# Fitting a minibinder to a Bifidobacterium YbaK domain

How can a small protein cover nonpolar surface without stranding the polar groups mixed in with it? That is the problem posed by this site on a YbaK/aminoacyl-tRNA synthetase-associated domain-containing protein from Bifidobacterium, where hydrophobic side chains lie among exposed backbone, histidines and positive charges. A 90-residue helical minibinder meets the site mainly through its first two helices.

Target sequence: MASYEQIKQFAESHPNQACIIEHEIAIVNLESGARVFDITKAAATYIVESKEGMFAVVASAVGHLKWRQLGRVLGLHQIHLASPEMVKEHTGYDVGTVGPLFLNGVRMFFDNRLLQHDMVYCGTEDAHHTLAIAPKLIIDSNDIAGYFNSDEYLK

Starting binder: SEEEKRIKFMLYLGQAIIESEHLQDQIEENAGQDDLEKDAEVILSYLDPNSEVYRKVKALLDKILASKDKEEKLRLIREVLSYMREVEKQ

All structures and binding changes here are computational predictions, unconfirmed by measurement. Each mutant is built on and compared with the parent sequence, meaning the best design so far. Mutated residues always belong to the binder, and the residues they touch belong to the target.

## 1. E21M

Glu21, in helix 1, lies against target His64 and hydrogen-bonds to it, while its backbone bonds to Lys155. For E21M, the model expects binding to rise, and this mutant becomes the parent sequence.

Met21 gives up the hydrogen bond to His64 but rests against both His64 and Lys155. A flexible nonpolar chain may suit the ring and the lysine's hydrocarbon stem, although any such advantage could depend on the rest of the binder.

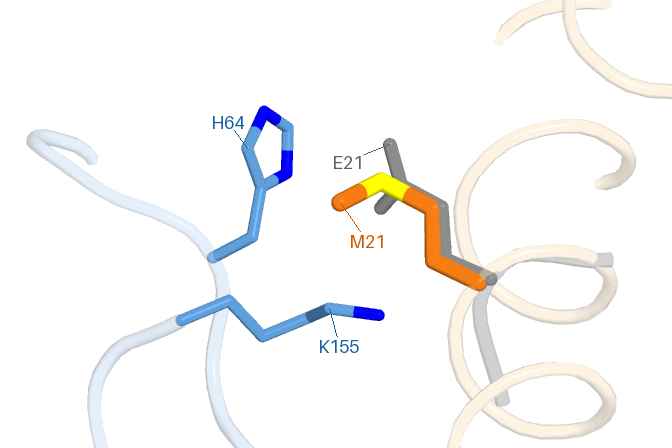
E21M beside target His64 and Lys155, with the old side chain gray, the new one orange and target residues blue. Dashes in these pictures mark polar contacts in a single prediction; a bond that most other predictions lack is treated as absent in the text.

## 2. E29A+E88A

Glu29, in helix 1, forms salt bridges with target Arg68 and Arg72 and hydrogen-bonds to Gln69. Glu88, in helix 4, only grazes Asn29. The predicted outcome is no real change in binding, so the parent sequence stays.

Ala29 keeps only a nonpolar contact with Arg68, and Ala88 has no steady partner. The lost salt bridges may be worth little because water competes well for exposed charges.

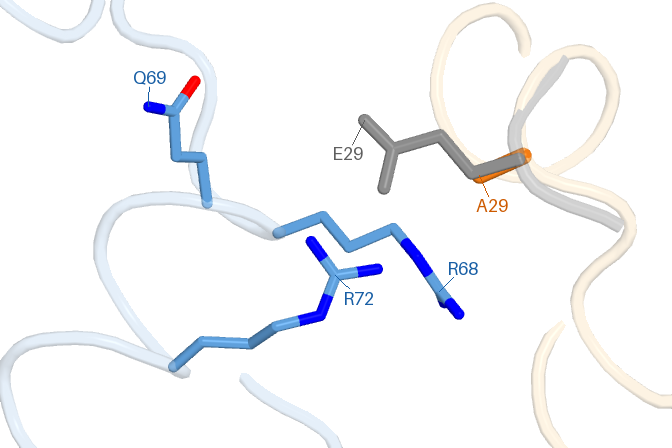
E29A with target Arg68, Gln69 and Arg72.

## 3. L11Y+K38R

Leu11, in helix 1, covers target Val28 and Gly96, while Lys38, in helix 2, leans on Gln78 and His80. This mutant's computed affinity is maintained, and neither mutation is kept.

Tyr11 additionally reaches Thr97 and hydrogen-bonds to the Ile27 backbone, and Arg38 adds a hydrogen bond to Gln78. Elsewhere, binder Glu29 and Asp35 lose salt bridges, so gains and losses may cancel.

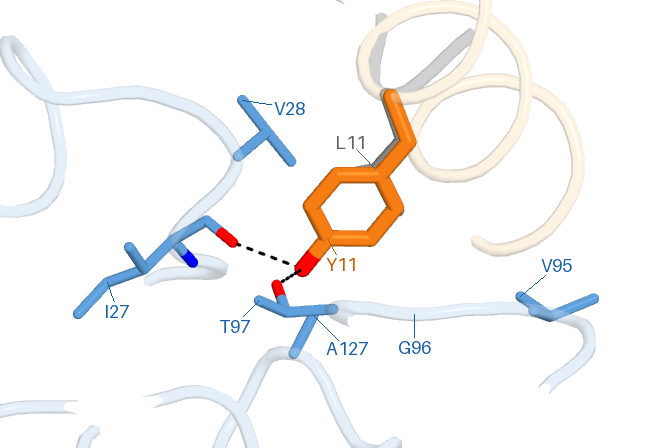
L11Y among target Ile27, Val28, Gly96 and Thr97.

## 4. Q26S+D34E

Gln26, in helix 1, hydrogen-bonds to target Arg68, and Asp34, in helix 2, brushes Gln78. Relative to the parent sequence, the pair seems in the model to leave complex formation unaffected, and it is set aside.

Ser26 hardly reaches Arg68, while Glu34 makes only glancing contact with Lys51 and Gln78. The glutamine's hydrogen bond appears dispensable here.

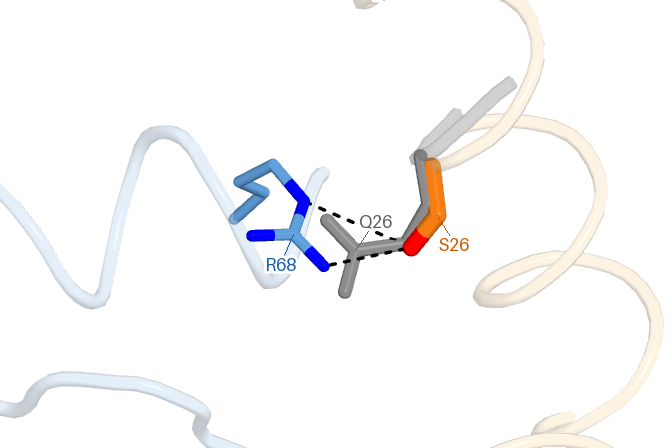
Q26S next to target Arg68.

## 5. Y12R+D35E

Tyr12, in helix 1, sits against target Pro84 and Val95. Asp35, in helix 2, pairs with Arg68 and hydrogen-bonds to Gln78. The mutant is predicted to be affinity-enhancing, and both mutations join Met21 in the parent sequence.

Arg12 covers the same residues as the tyrosine, presumably with its hydrocarbon stem. Glu35 keeps the salt bridge and now lies along Gln78, and binder His22 gains contact with target His80. The longer acid may reach Arg68 more comfortably, but neither mutation can be credited alone.

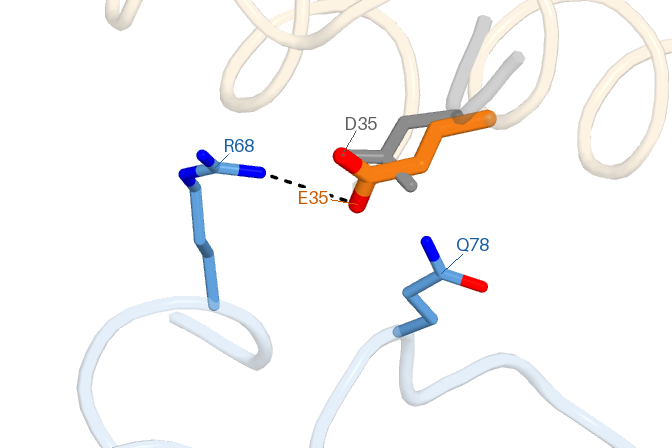
D35E with target Arg68 and Gln78.

## 6. E35T+Y46R

Glu35 pairs with target Arg68 and touches Gln78. The binder's Tyr46, also in helix 2, covers Pro84 and Val95 and hydrogen-bonds to the Ala82 backbone. For E35T+Y46R, the model expects binding to fall sharply, and the mutant is dropped.

Thr35 has no lasting target contact. Arg46 retains the backbone bond and Pro84 but loses Val95, and binder Met21 parts from target Lys155. Removing the charge pair, replacing a ring with a charge beside nonpolar surface, or both could account for the loss.

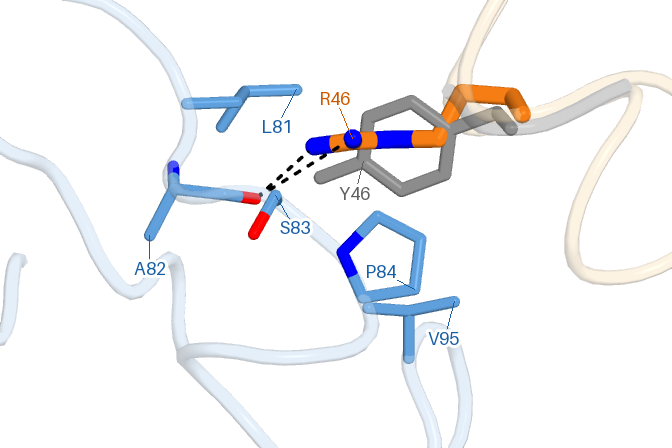
Y46R near target Ala82, Pro84 and Val95.

## 7. L11M

Leu11 rests on target Val28 and Gly96. The computed outcome of L11M is essentially unchanged binding, so leucine stays.

Met11 keeps those partners and extends to Thr97 and Ala127. As with tyrosine, the wider reach brings no evident benefit, suggesting that leucine already covers the useful surface.

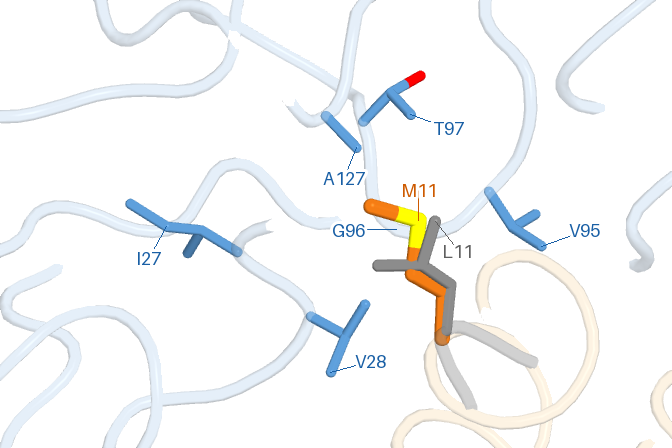
L11M among target Val28, Gly96, Thr97 and Ala127.

## 8. M21E

Met21 lies against target His64 and Lys155, with a backbone hydrogen bond to the latter. On returning to glutamate, predicted affinity is about the same, and the parent sequence keeps methionine.

Glu21 regains its hydrogen bond to His64 and preserves the backbone bond. Methionine's earlier advantage does not reappear now that Arg12 and Glu35 are in the binder. The contacts do not explain why, so that preference is best treated as uncertain or context-dependent.

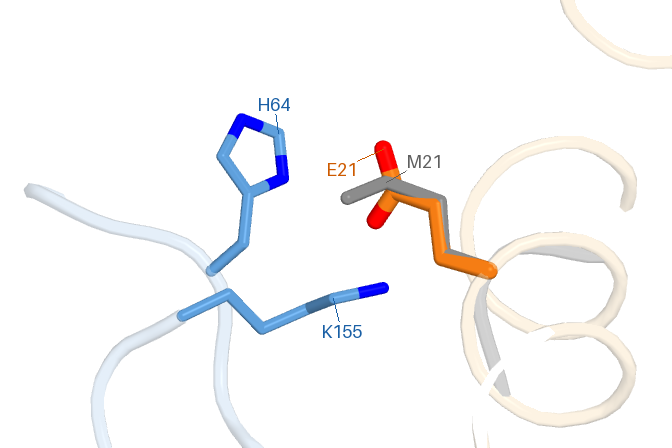
M21E beside target His64 and Lys155.

## 9. E29M+E35K

Glu29 forms salt bridges with target Arg68 and Arg72, while Glu35 pairs with Arg68 and touches Gln78. Relative to the parent sequence, this mutant is predicted to disfavor complex formation, and it is discarded.

Met29 still leans on Arg68, and Lys35 still touches Gln78, but the lysine puts positive charge close to Arg68. Since an earlier mutant tolerates alanine at 29, repulsion from position 35 is the likelier cause, though losing both acids together may also matter.

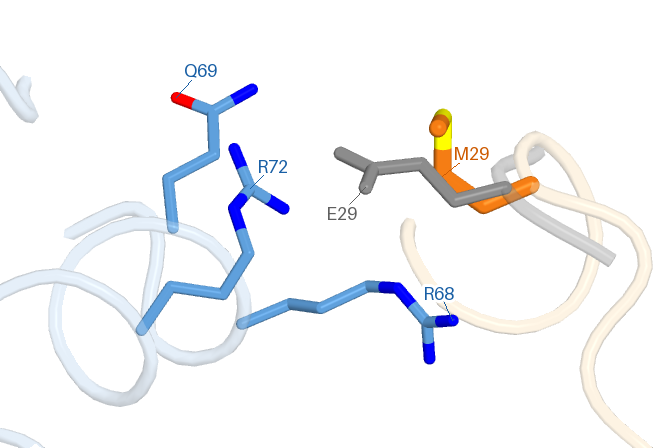
E29M with target Arg68, Gln69 and Arg72.

## 10. Y46F

The binder's Tyr46 covers target Pro84 and Val95 and hydrogen-bonds to the Ala82 backbone. Y46F is modelled as affinity-preserving, and tyrosine remains.

Phe46 cannot make that hydrogen bond, but its ring touches Leu81, Pro84 and Val95. Nonpolar coverage therefore seems more useful than the hydroxyl. This fits the Arg46 mutant, which keeps the bond yet fares badly, albeit with a second mutation.

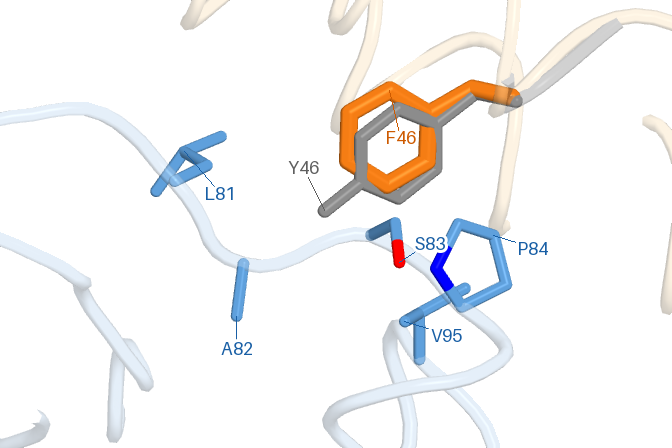
Y46F near target Leu81, Ala82, Pro84 and Val95.

## 11. A31E+S45N

Ala31, in a binder loop, just skims target Arg68, and Ser45, in helix 2, skims Ser83 and Pro84. For this pair, the model expects binding to fall, so neither is carried forward.

Glu31 and Asn45 remain marginal contacts. Farther away, binder Met21 loses target Lys155 and binder His22 loses target His80, while new hydrogen bonds appear elsewhere. The binder may have shifted, but the local contacts offer no clear explanation.

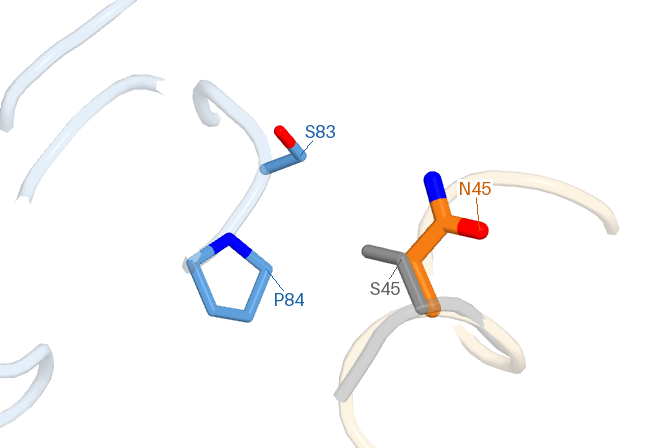
S45N next to target Ser83 and Pro84.

## 12. I7N

Ile7, early in helix 1, touches target Ala26 and Val28. The predicted outcome of I7N is no appreciable change in binding, and the parent sequence stands.

Asn7 keeps Val28 and lets go of Ala26. Tolerance of a polar residue suggests that this end of the interface is partly open to water.

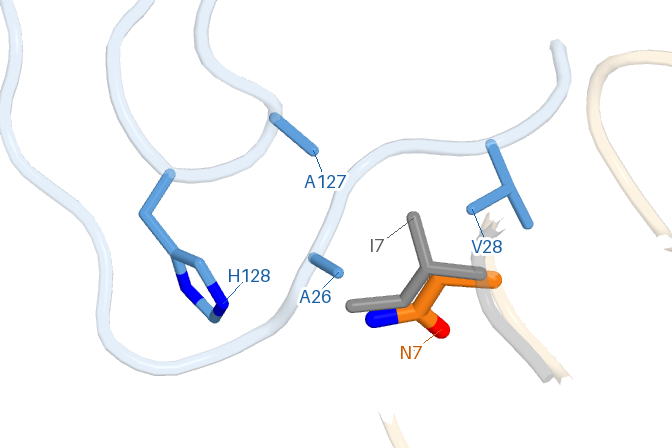
I7N near target Ala26 and Val28.

## 13. D25E

Asp25, in helix 1, makes only faint contact with target Lys155. The D25E mutant's computed affinity holds steady, and it is not adopted.

Glu25 reaches Lys66 and Arg68 and hydrogen-bonds to the backbone of Trp67, Arg68 and Gln69. Meanwhile, binder Glu29 loses its salt bridges. The new bonds may only repay that loss and the cost of stripping water from a carboxylate.

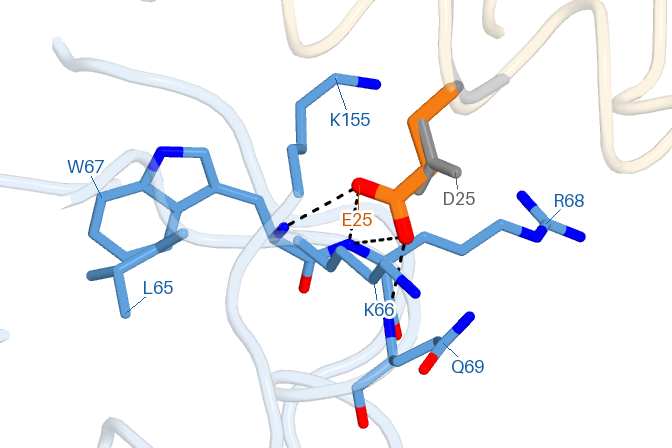
D25E alongside target Lys66, Trp67, Arg68 and Gln69.

## 14. H22A

His22, in helix 1, nestles against target Trp67, Arg68 and His80 and hydrogen-bonds to the Ile79 backbone. Relative to the parent sequence, H22A seems in the model to disfavor complex formation, so histidine stays.

Ala22 retains only Trp67. The loss can be assigned to this position alone, probably because the imidazole ring both fills space and satisfies a backbone polar group, which a methyl cannot do.

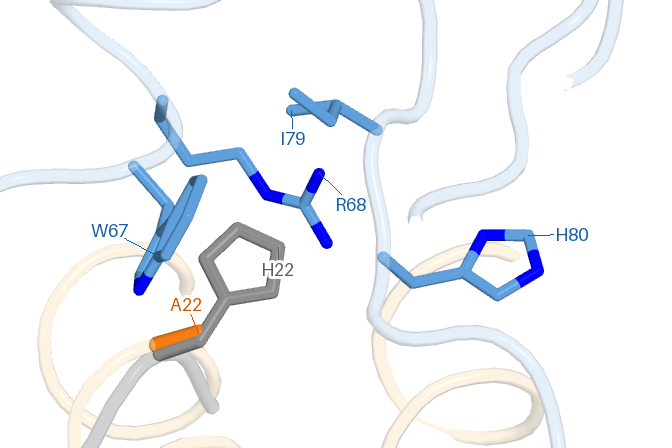
H22A among target Trp67, Arg68, Ile79 and His80.

## 15. S45G

Ser45 lightly brushes target Ser83 and Pro84. S45G is predicted to be affinity-preserving, leaving the parent sequence as it is.

Gly45 keeps just a trace of contact with Pro84. The serine side chain apparently contributes little, though this says nothing about room for a larger one.

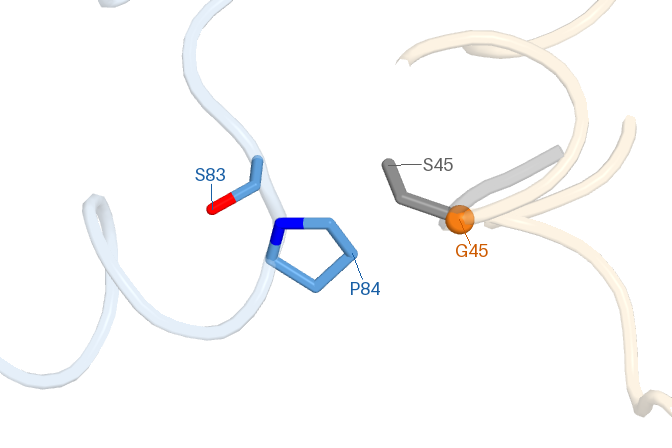
S45G next to target Ser83 and Pro84.

## 16. D25E+E29M

Asp25 grazes target Lys155, and Glu29 pairs with Arg68 and Arg72. For D25E+E29M, the model expects binding to hold, and the mutations are not retained.

Glu25 again bonds to the backbone from Trp67 to Gln69, while Met29 rests on Arg68. The result resembles D25E alone, so methionine at 29 is tolerated in this setting. That adds to the suspicion on Lys35 in mutant 9.

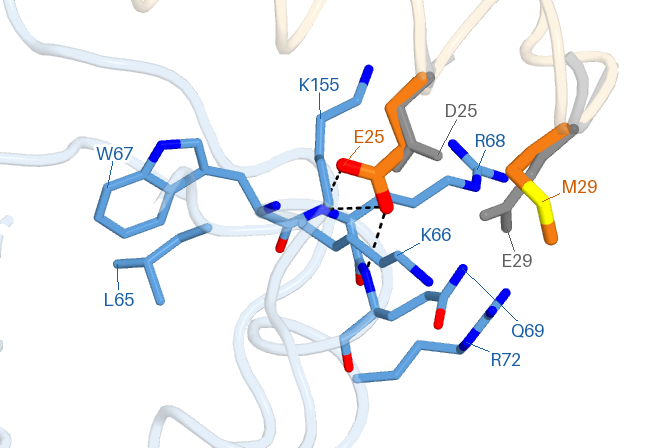
D25E+E29M with target Lys66, Trp67, Arg68, Gln69 and Arg72.

## 17. I7V+V42W

Ile7 touches target Ala26 and Val28, and Val42, in helix 2, sits against His80 and Leu81. The predicted outcome is a large loss of binding, and the mutant is discarded.

Val7 makes only slight contacts. Trp42 touches His80 and Ser83 but loses Leu81, and binder Glu19 no longer lies against target His80 and Leu81. Because position 7 tolerates asparagine, the likelier explanation is that the bulky indole pries the surfaces apart, although V42W is not tested alone.

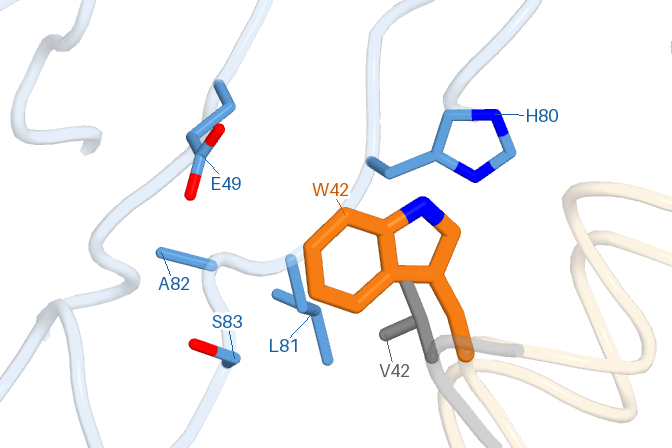
V42W among target His80, Leu81 and Ser83.

## The resulting design

The best design is mutant 5, carrying Y12R+E21M+D35E. It is predicted to bind far better than the starting binder, and its interface is modelled with confidence.

Final binder: SEEEKRIKFMLRLGQAIIESMHLQDQIEENAGQDELEKDAEVILSYLDPNSEVYRKVKALLDKILASKDKEEKLRLIREVLSYMREVEKQ

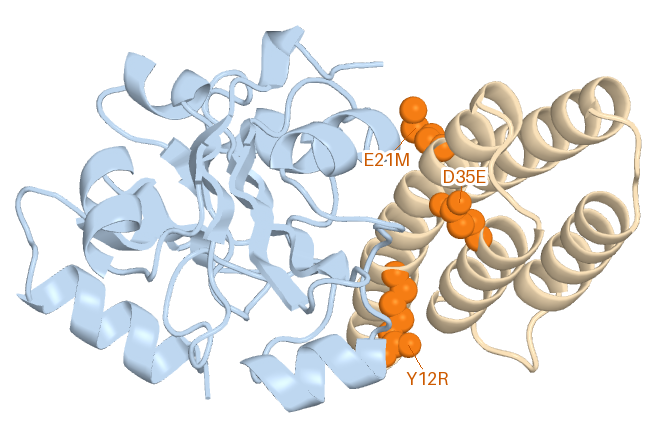
The whole final complex, with the target pale blue, the binder pale orange and side chains that differ from the start as orange spheres.

## What this target wants from a binder

The predictions favor a close fit along the target's Ile79 to Pro84 stretch. Binder His22 has the most direct support, supplying a ring against Trp67, Arg68 and His80 and a hydrogen bond to backbone. Binder position 42 appears to need a compact hydrophobic side chain, and position 46 an aromatic ring over Pro84 and Val95, with the hydroxyl optional. Binder Ile18 and Glu19 also contact target Leu81, and Met10 contacts Val28, but these go untested.

Near target Arg68, the predictions favor an acid at binder position 35, with glutamate arriving in the best design alongside Arg12. Methionine suits position 21, though glutamate does about as well in the final background. Leucine suffices at 11, and positions 7, 25, 26 and 29 tolerate the substitutions seen in the neutral mutants.

The changes to avoid are trimming binder His22 and, on the evidence of paired mutations, adding bulk at 42, removing or reversing the charge at 35, placing arginine at 46, or combining Glu31 with Asn45. Extra contacts around the edges do not by themselves improve predicted binding, so preserving the central fit comes first.